Side-chain swaps in a nanobody against ribonuclease VapC

Target, VapC from Actinomycetes: MIVLDPSVALAALTGHTRARHAIVDRRLLAPAHIDVELTHALRGLTLGGHIGPTDAHRILDIWRSLAIDRLPLQPLLPRIWELRDNLTGYDAAFVAAAEAHGVPLVTADKKLAAATGPRCAIHLIPS

Starting nanobody: EVQLVESGGGLVQPGGSLRLSCAASGYTSSIFVTGWYRQAPGKGREFVAAIFFYGFTNYADSVKGRFTISRDNSKNTVYLQMNSLRAEDTAVYYCAARLRRRWDTSYWGQGTQVTVSS

Computed backbone of the complex, before any changes:
């Protein structure tokens, strides 16, 4: 069981083989705001021409079909706040979710993987 | 937080080649995708090519087979190799990057002029 970072999710959905391998056959957890962050990222990539509108719709359909346990943010807020000197609130939400469930966070972000403050295992997916 | 600087533009004859460079500095490890765009006089800005941080590439139909986007990670530089240039390729070429977590913000270079003329 792992906590899924939006950068890994989006990379897996846009063709990154190692990111796909990291999440296949795994039980996936994420803070509930991941859906909005992923959708917002797809908006940016589509408006920028990086992916076509048809591909963006297909990616969103796949995302909606994935079995992901979404975690409410409210119980995580105290820990997110504790991490404020080390991490952004966005990164801290994923860390707090992983800590609360005693599972690894999987990320493509090297800075997050090297950060001090987290009490969970953080697994970095290479580029 | 990311700065981009284009270079390599200039004047070239039809059928000629140019290589554009986009050098990145700052928080380059957060770049998710780098793209090339162009704007001809009196026209809107259009997508040309993109390269994702894991190496996948996309091209506009108008440049497929003629242009190649590539990356040198040791130099934090993305290239656009432009071959078989045509008059309609005349434009200011811009590179732009999107970062993880900053999905709605593009960081743009200043642009470099490419002119295809006899």
């Amino acid at each position: 069981m792992i906590v899924l970072d939006p950068s890994v999710a989006l990379a897996a959905l846009t063709g990154h083989t190692r990111a796909r391998h990291a999440i296949v056959d795994r039980r996936l957890l994420a803070p509930a705001h991941i859906d909005v962050e992923l959708t917002h990222a797809l908006r940016g990539l589509t408006l920028g021409g990086h992916i076509g509108p048809t591909d963006a719709h297909r990616i969103l359909d796949i995302w909606r079909s994935l079995a992901i346990d979404r975690l409410p943010l409210q119980p995580l807020l105290p820990r997110i706040w504790e991490l404020r000197d080390n991490l952004t609130g966005y990164d801290a939400a994923f860390v707090a979710a992983a800590e609360a469930h005693g599972v690894p966070l999987v990320t493509a972000d090297k800075k997050l993987a090297a950060a001090t403050g987290p009490r969970c295992a953080i697994h970095l997916i290479p580029s | 937080e990311v700065q981009l600087v284009e270079s390599g533009g200039g004047l070239v004859q039809p059928g000629g080649s140019l290589r554009l460079s986009c050098a990145a500095s700052g928080y380059t490890s957060s770049i998710f995708v780098t793209g090339w765009y162009r704007q001809a006089p009196g026209k809107g800005r259009e997508f040309v090519a993109a390269i994702f941080f894991y190496g996948f590439t996309n091209y506009a139909d108008s440049v497929k087979g003629r242009f190649t986007i590539s990356r040198d990670n040791s130099k934090n530089t993305v290239y656009l190799q432009m071959n078989s240039l045509r008059a309609e390729d005349t434009a200011v070429y811009y590179c732009a990057a999107r970062l993880r977590r900053r999905w709605d913000t593009s960081y743009w270079g200043q642009g470099t002029q490419v002119t295809v003329s006899s």

The site spans helical target residues around S7, L10, A11, T14 and E37 to G48, with loop residues including H16, H50, A108 and S127. Numbering runs sequentially along each chain, not by an antibody scheme. All structures and outcomes here are computed, not measured. Swaps are always in the binder, and each variant is built on and compared with the running best.

1. F32W+F52Y+Y54F. In CDR1, F32 rests on target L10 and L45. In CDR2, F52 grazes target H50 and I51, while Y54 lies against target A11 and T14 to H16, hydrogen-bonding to T14. The variant ranks far lower, and the starting design stays. No reliable pose emerges, so added bulk and the lost hydroxyl are only suspects.

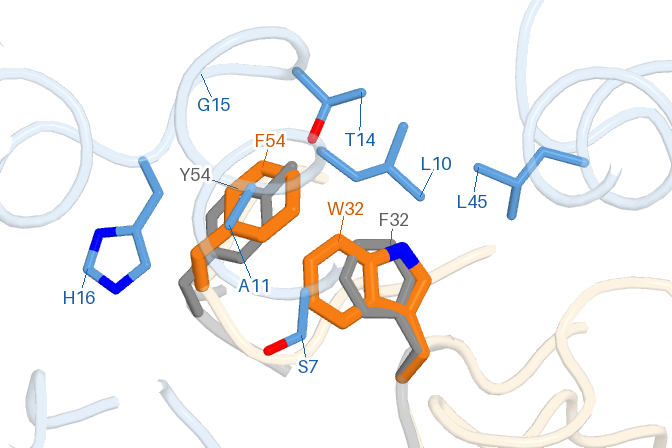
Y54F and F32W laid onto the earlier pose near target L10, T14, H16 and L45, with old side chains gray, new ones orange and target residues blue. Throughout, dashed lines are the polar contacts of just the one model drawn; the text counts only contacts that most of the models share.

2. F53Y+Y54L. F53 in CDR2 contacts target A11, H16, A108 and S127, beside Y54 on target T14. Predicted affinity decreases sharply, and the pair is dropped. The placement is too uncertain to read contacts from. Leucine cannot make tyrosine's side-chain hydrogen bonds, but either swap could be responsible.

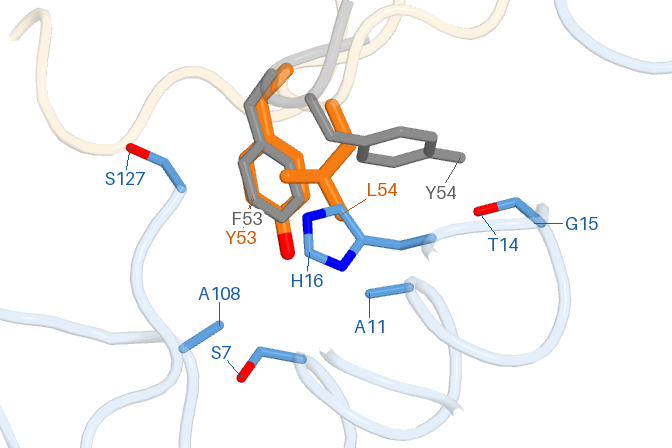
Y54L and F53Y near target A11, T14, H16, A108 and S127.

3. R100M. This CDR3 arginine leans on target S7. Predicted affinity increases, making this variant the running best. M100 keeps S7 and adds target A108 and D109. Binder S29 now meets target K110, and binder S30 hydrogen-bonds to D109. A flexible, uncharged side chain probably settles into this patch more easily than arginine.

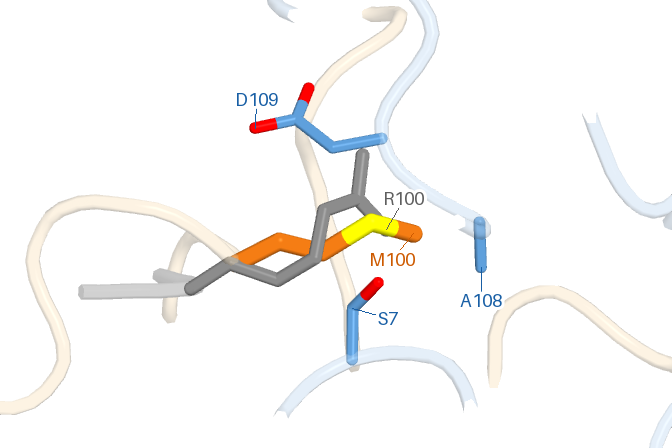
R100M with target S7, A108 and D109.

4. R98M+T105I. Both lie in CDR3, where R98 touches target G44 and T105 has no lasting contact. The variant ranks higher, and both swaps carry forward. M98 covers target G44 and L45, and I105 reaches target H50. More nonpolar contact around this helix end is a plausible reason, though the credit cannot be divided.

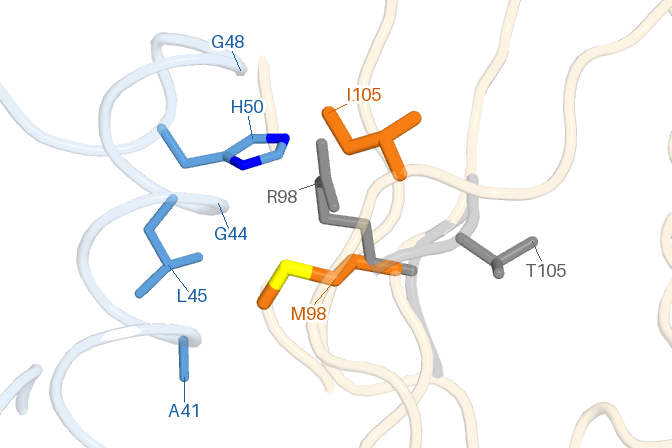
R98M and T105I with target G44, L45 and H50.

5. F52L. F52 only brushes target T14, L45, H50 and I51. Predicted affinity decreases steeply, so phenylalanine stays. L52 retains just a faint touch on T14. Such light contacts hardly explain the size of the loss; the ring may fill space between the chains or brace CDR2.

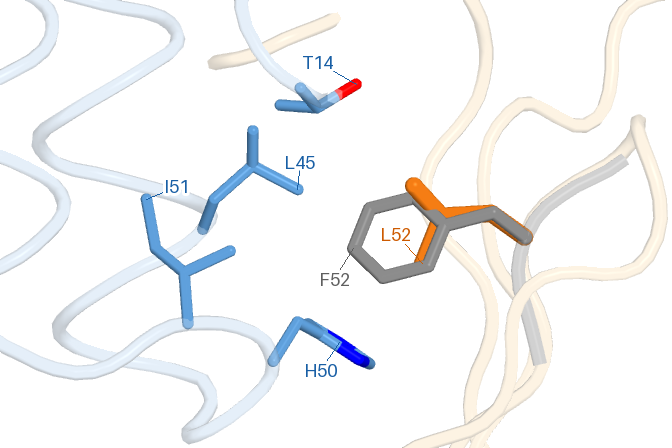
F52L with target T14, L45, H50 and I51.

6. Y27S+Y54K+F56L. Y27 in CDR1 lies against target K111, Y54 hydrogen-bonds to target T14, and F56 in CDR2 skims that same threonine. This set ranks far lower and is discarded. It yields no dependable pose. As in the other variants that lost their pose, Y54 is replaced, which is suggestive but does not isolate it.

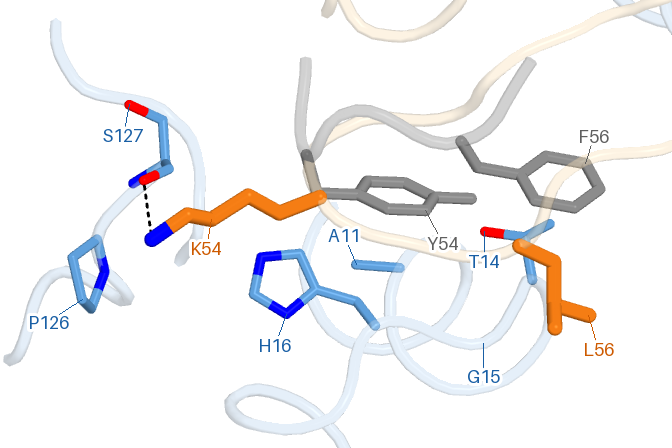
Y54K and F56L near target A11, T14, G15 and H16.

7. S29G+N58R+M98L. S29 in CDR1 contacts target K110, N58 in CDR2 hydrogen-bonds to the backbone of target H50, and M98 covers target G44 and L45. Predicted affinity increases, and all three swaps join the running best. G29 makes a backbone-to-backbone hydrogen bond with K110, R58 lies along target H50 and I51, and L98 adds H50 to its contacts. Glycine may let the loop approach more closely, but any of the swaps could supply the gain.

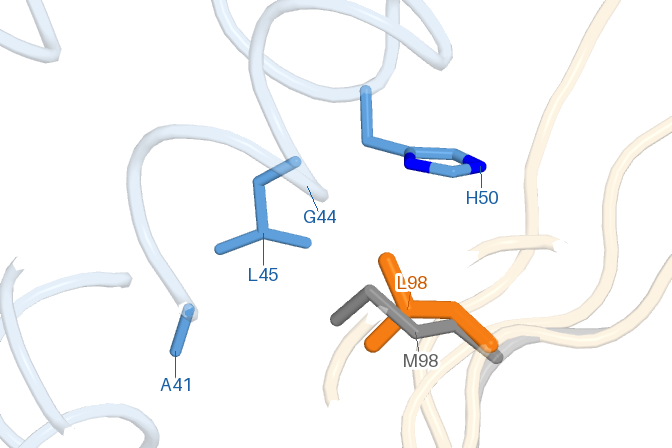
M98L with target A41, G44, L45 and H50.

8. Y27E. The tyrosine rests against target K111. The variant ranks higher and becomes the running best. E27 keeps that contact and adds a salt bridge to the lysine. Charge pairing, which tyrosine could not offer, is the likely source of the improvement.

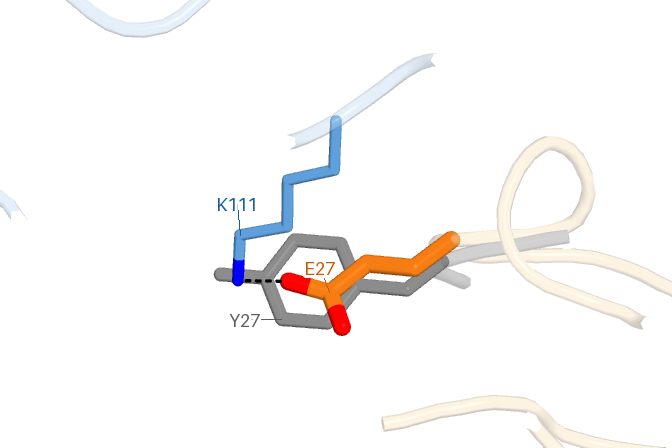
Y27E with target K111.

9. E27P+L98Y. E27 pairs with target K111, and L98 sits on target G44, L45 and H50. Predicted affinity is essentially unchanged, so the running best stands. P27 makes no lasting contact, while Y98 keeps leucine's partners and hydrogen-bonds to the backbone of target A41. A loss and a gain may cancel, or both effects may be small.

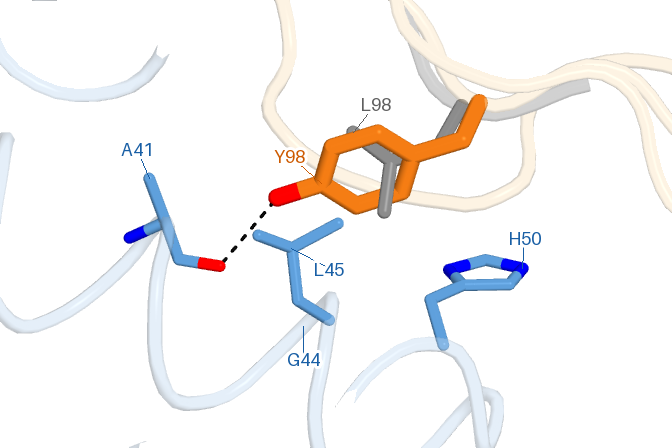
L98Y with target A41, G44, L45 and H50.

10. F53M+F56Y+R101H. F53 spans target A11, H16, A108 and S127, F56 grazes target T14, and R101 in CDR3 forms a salt bridge with target D91. The result ranks far lower and is set aside. M53 holds only S127, Y56 finds no steady partner, and H101 hovers near target E37, D91 and D109. Histidine is probably too short and too weakly charged for this acidic cluster, though the lost ring at 53 may matter as much.

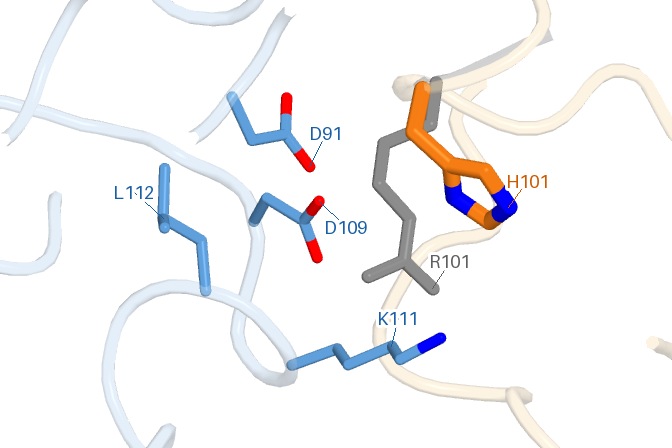
R101H with target D91, D109, K111 and L112.

11. Y54K. Y54 covers target A11, G15 and H16 and hydrogen-bonds to T14, including its backbone. Predicted affinity decreases greatly, and tyrosine is retained. K54 contacts only target S127. The disturbance spreads: binder F53 leaves A11, and binder W103 loses its hydrogen bond to target E37. The ring and hydroxyl together appear to anchor the pose, consistent with every earlier replacement here.

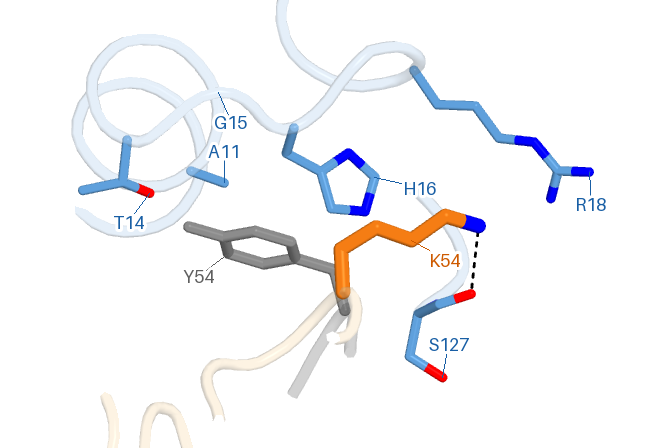
Y54K with target A11, T14, G15, H16 and S127.

12. F32Q. F32 sits on the nonpolar patch formed by target L10, A11 and L45. This variant ranks far below the running best, which stays. Q32 makes only glancing contact with target S7, L10 and A11, and binder W103 again loses its bond to target E37. A polar amide is probably a poor cover for these hydrocarbon side chains.

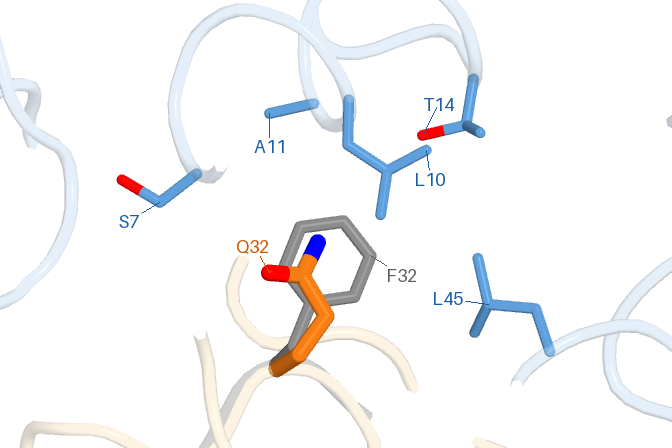
F32Q with target S7, L10, A11 and L45.

13. V33S. This CDR1 valine presses against target H50. Predicted affinity increases, and serine enters the running best. S33 keeps the contact and hydrogen-bonds to the histidine, while the backbone of binder R102 gains a hydrogen bond to target H40. A small hydroxyl likely suits the polar imidazole better than valine's methyl groups do.

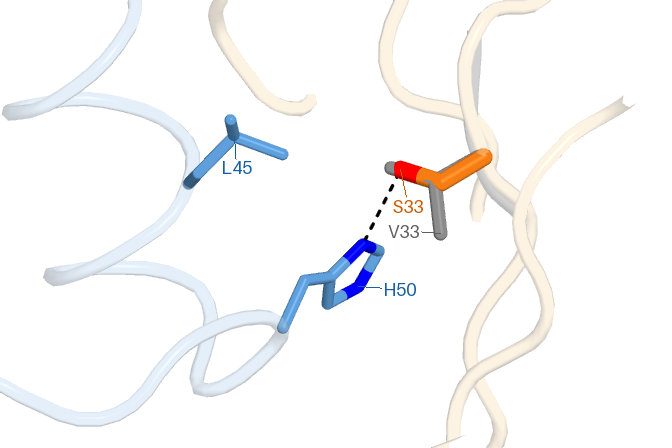
V33S with target L45 and H50.

14. F32I+F56Q+L98Y. F32 covers target L10, A11 and L45, F56 brushes target T14 and H50, and L98 touches L45. The combination ranks lower and is not kept. Q56 and Y98 hydrogen-bond to the backbones of target T14 and G44, respectively, but I32 reaches only L10. Since L98Y appeared earlier in a neutral variant, thinner coverage at 32 is a reasonable, unproven explanation.

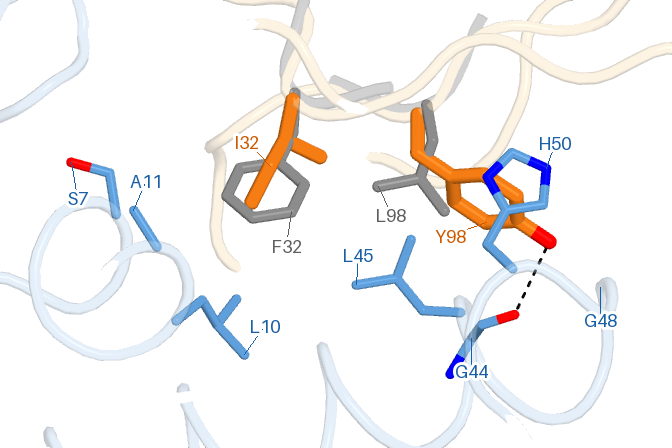
L98Y and F32I with target L10, A11, G44 and L45.

15. F53A+L98S. F53 contacts target A11, H16, A108 and S127, and L98 rests on target L45. Predicted affinity decreases by a wide margin, leaving the running best in place. A53 scarcely reaches S127, S98 scarcely reaches L45, and binder Y54 loses its bond to the backbone of target T14. Shrinking both side chains probably leaves gaps, with each one's share unknown.

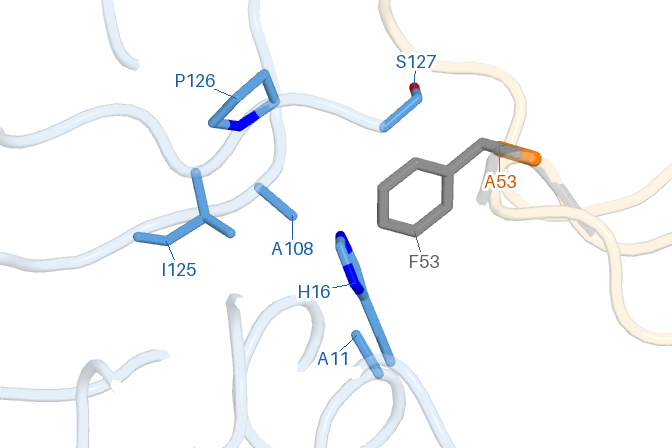
F53A with target A11, H16, A108 and S127.

The best design overall is variant 13, carrying Y27E+S29G+V33S+N58R+R98L+R100M+T105I. It ranks far higher than the start, and its interface is predicted with confidence.

Final nanobody: EVQLVESGGGLVQPGGSLRLSCAASGETGSIFSTGWYRQAPGKGREFVAAIFFYGFTRYADSVKGRFTISRDNSKNTVYLQMNSLRAEDTAVYYCAALLMRRWDISYWGQGTQVTVSS

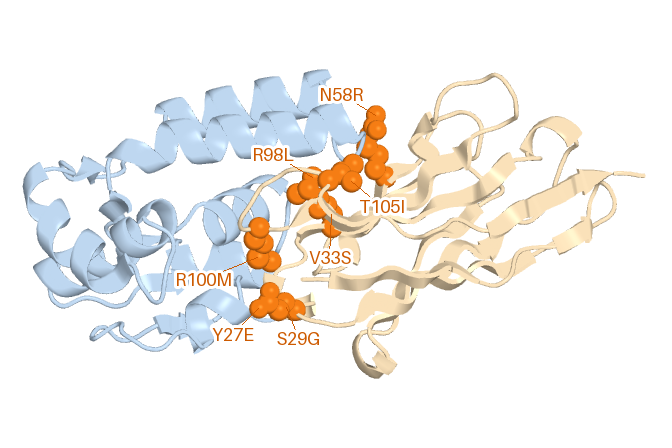
The whole final complex, with the target pale blue, the binder pale orange and side chains that differ from the start as orange spheres.

The predictions favor an aromatic core on the binder: F32 over target L10, A11 and L45, F52 beside it, and Y54 hydrogen-bonded to target T14. Each has the support of a single swap. F53 against target A11 and H16, and R101 at target D91 and D109, also look worth keeping, though they were changed only alongside other positions. Binder W103, never varied, lies across target L10, H40 and A41.

Around that core, the predictions favor an acid at binder position 27 facing target K111, a small hydroxyl at 33 for target H50, and methionine at 100 near target S7 and A108. Leucine at 98, G29, R58 and I105 have only joint support. The swaps to avoid are those that strip the core of its rings, whether for a polar, charged or aliphatic side chain, since new hydrogen bonds elsewhere do not appear to repay the lost packing.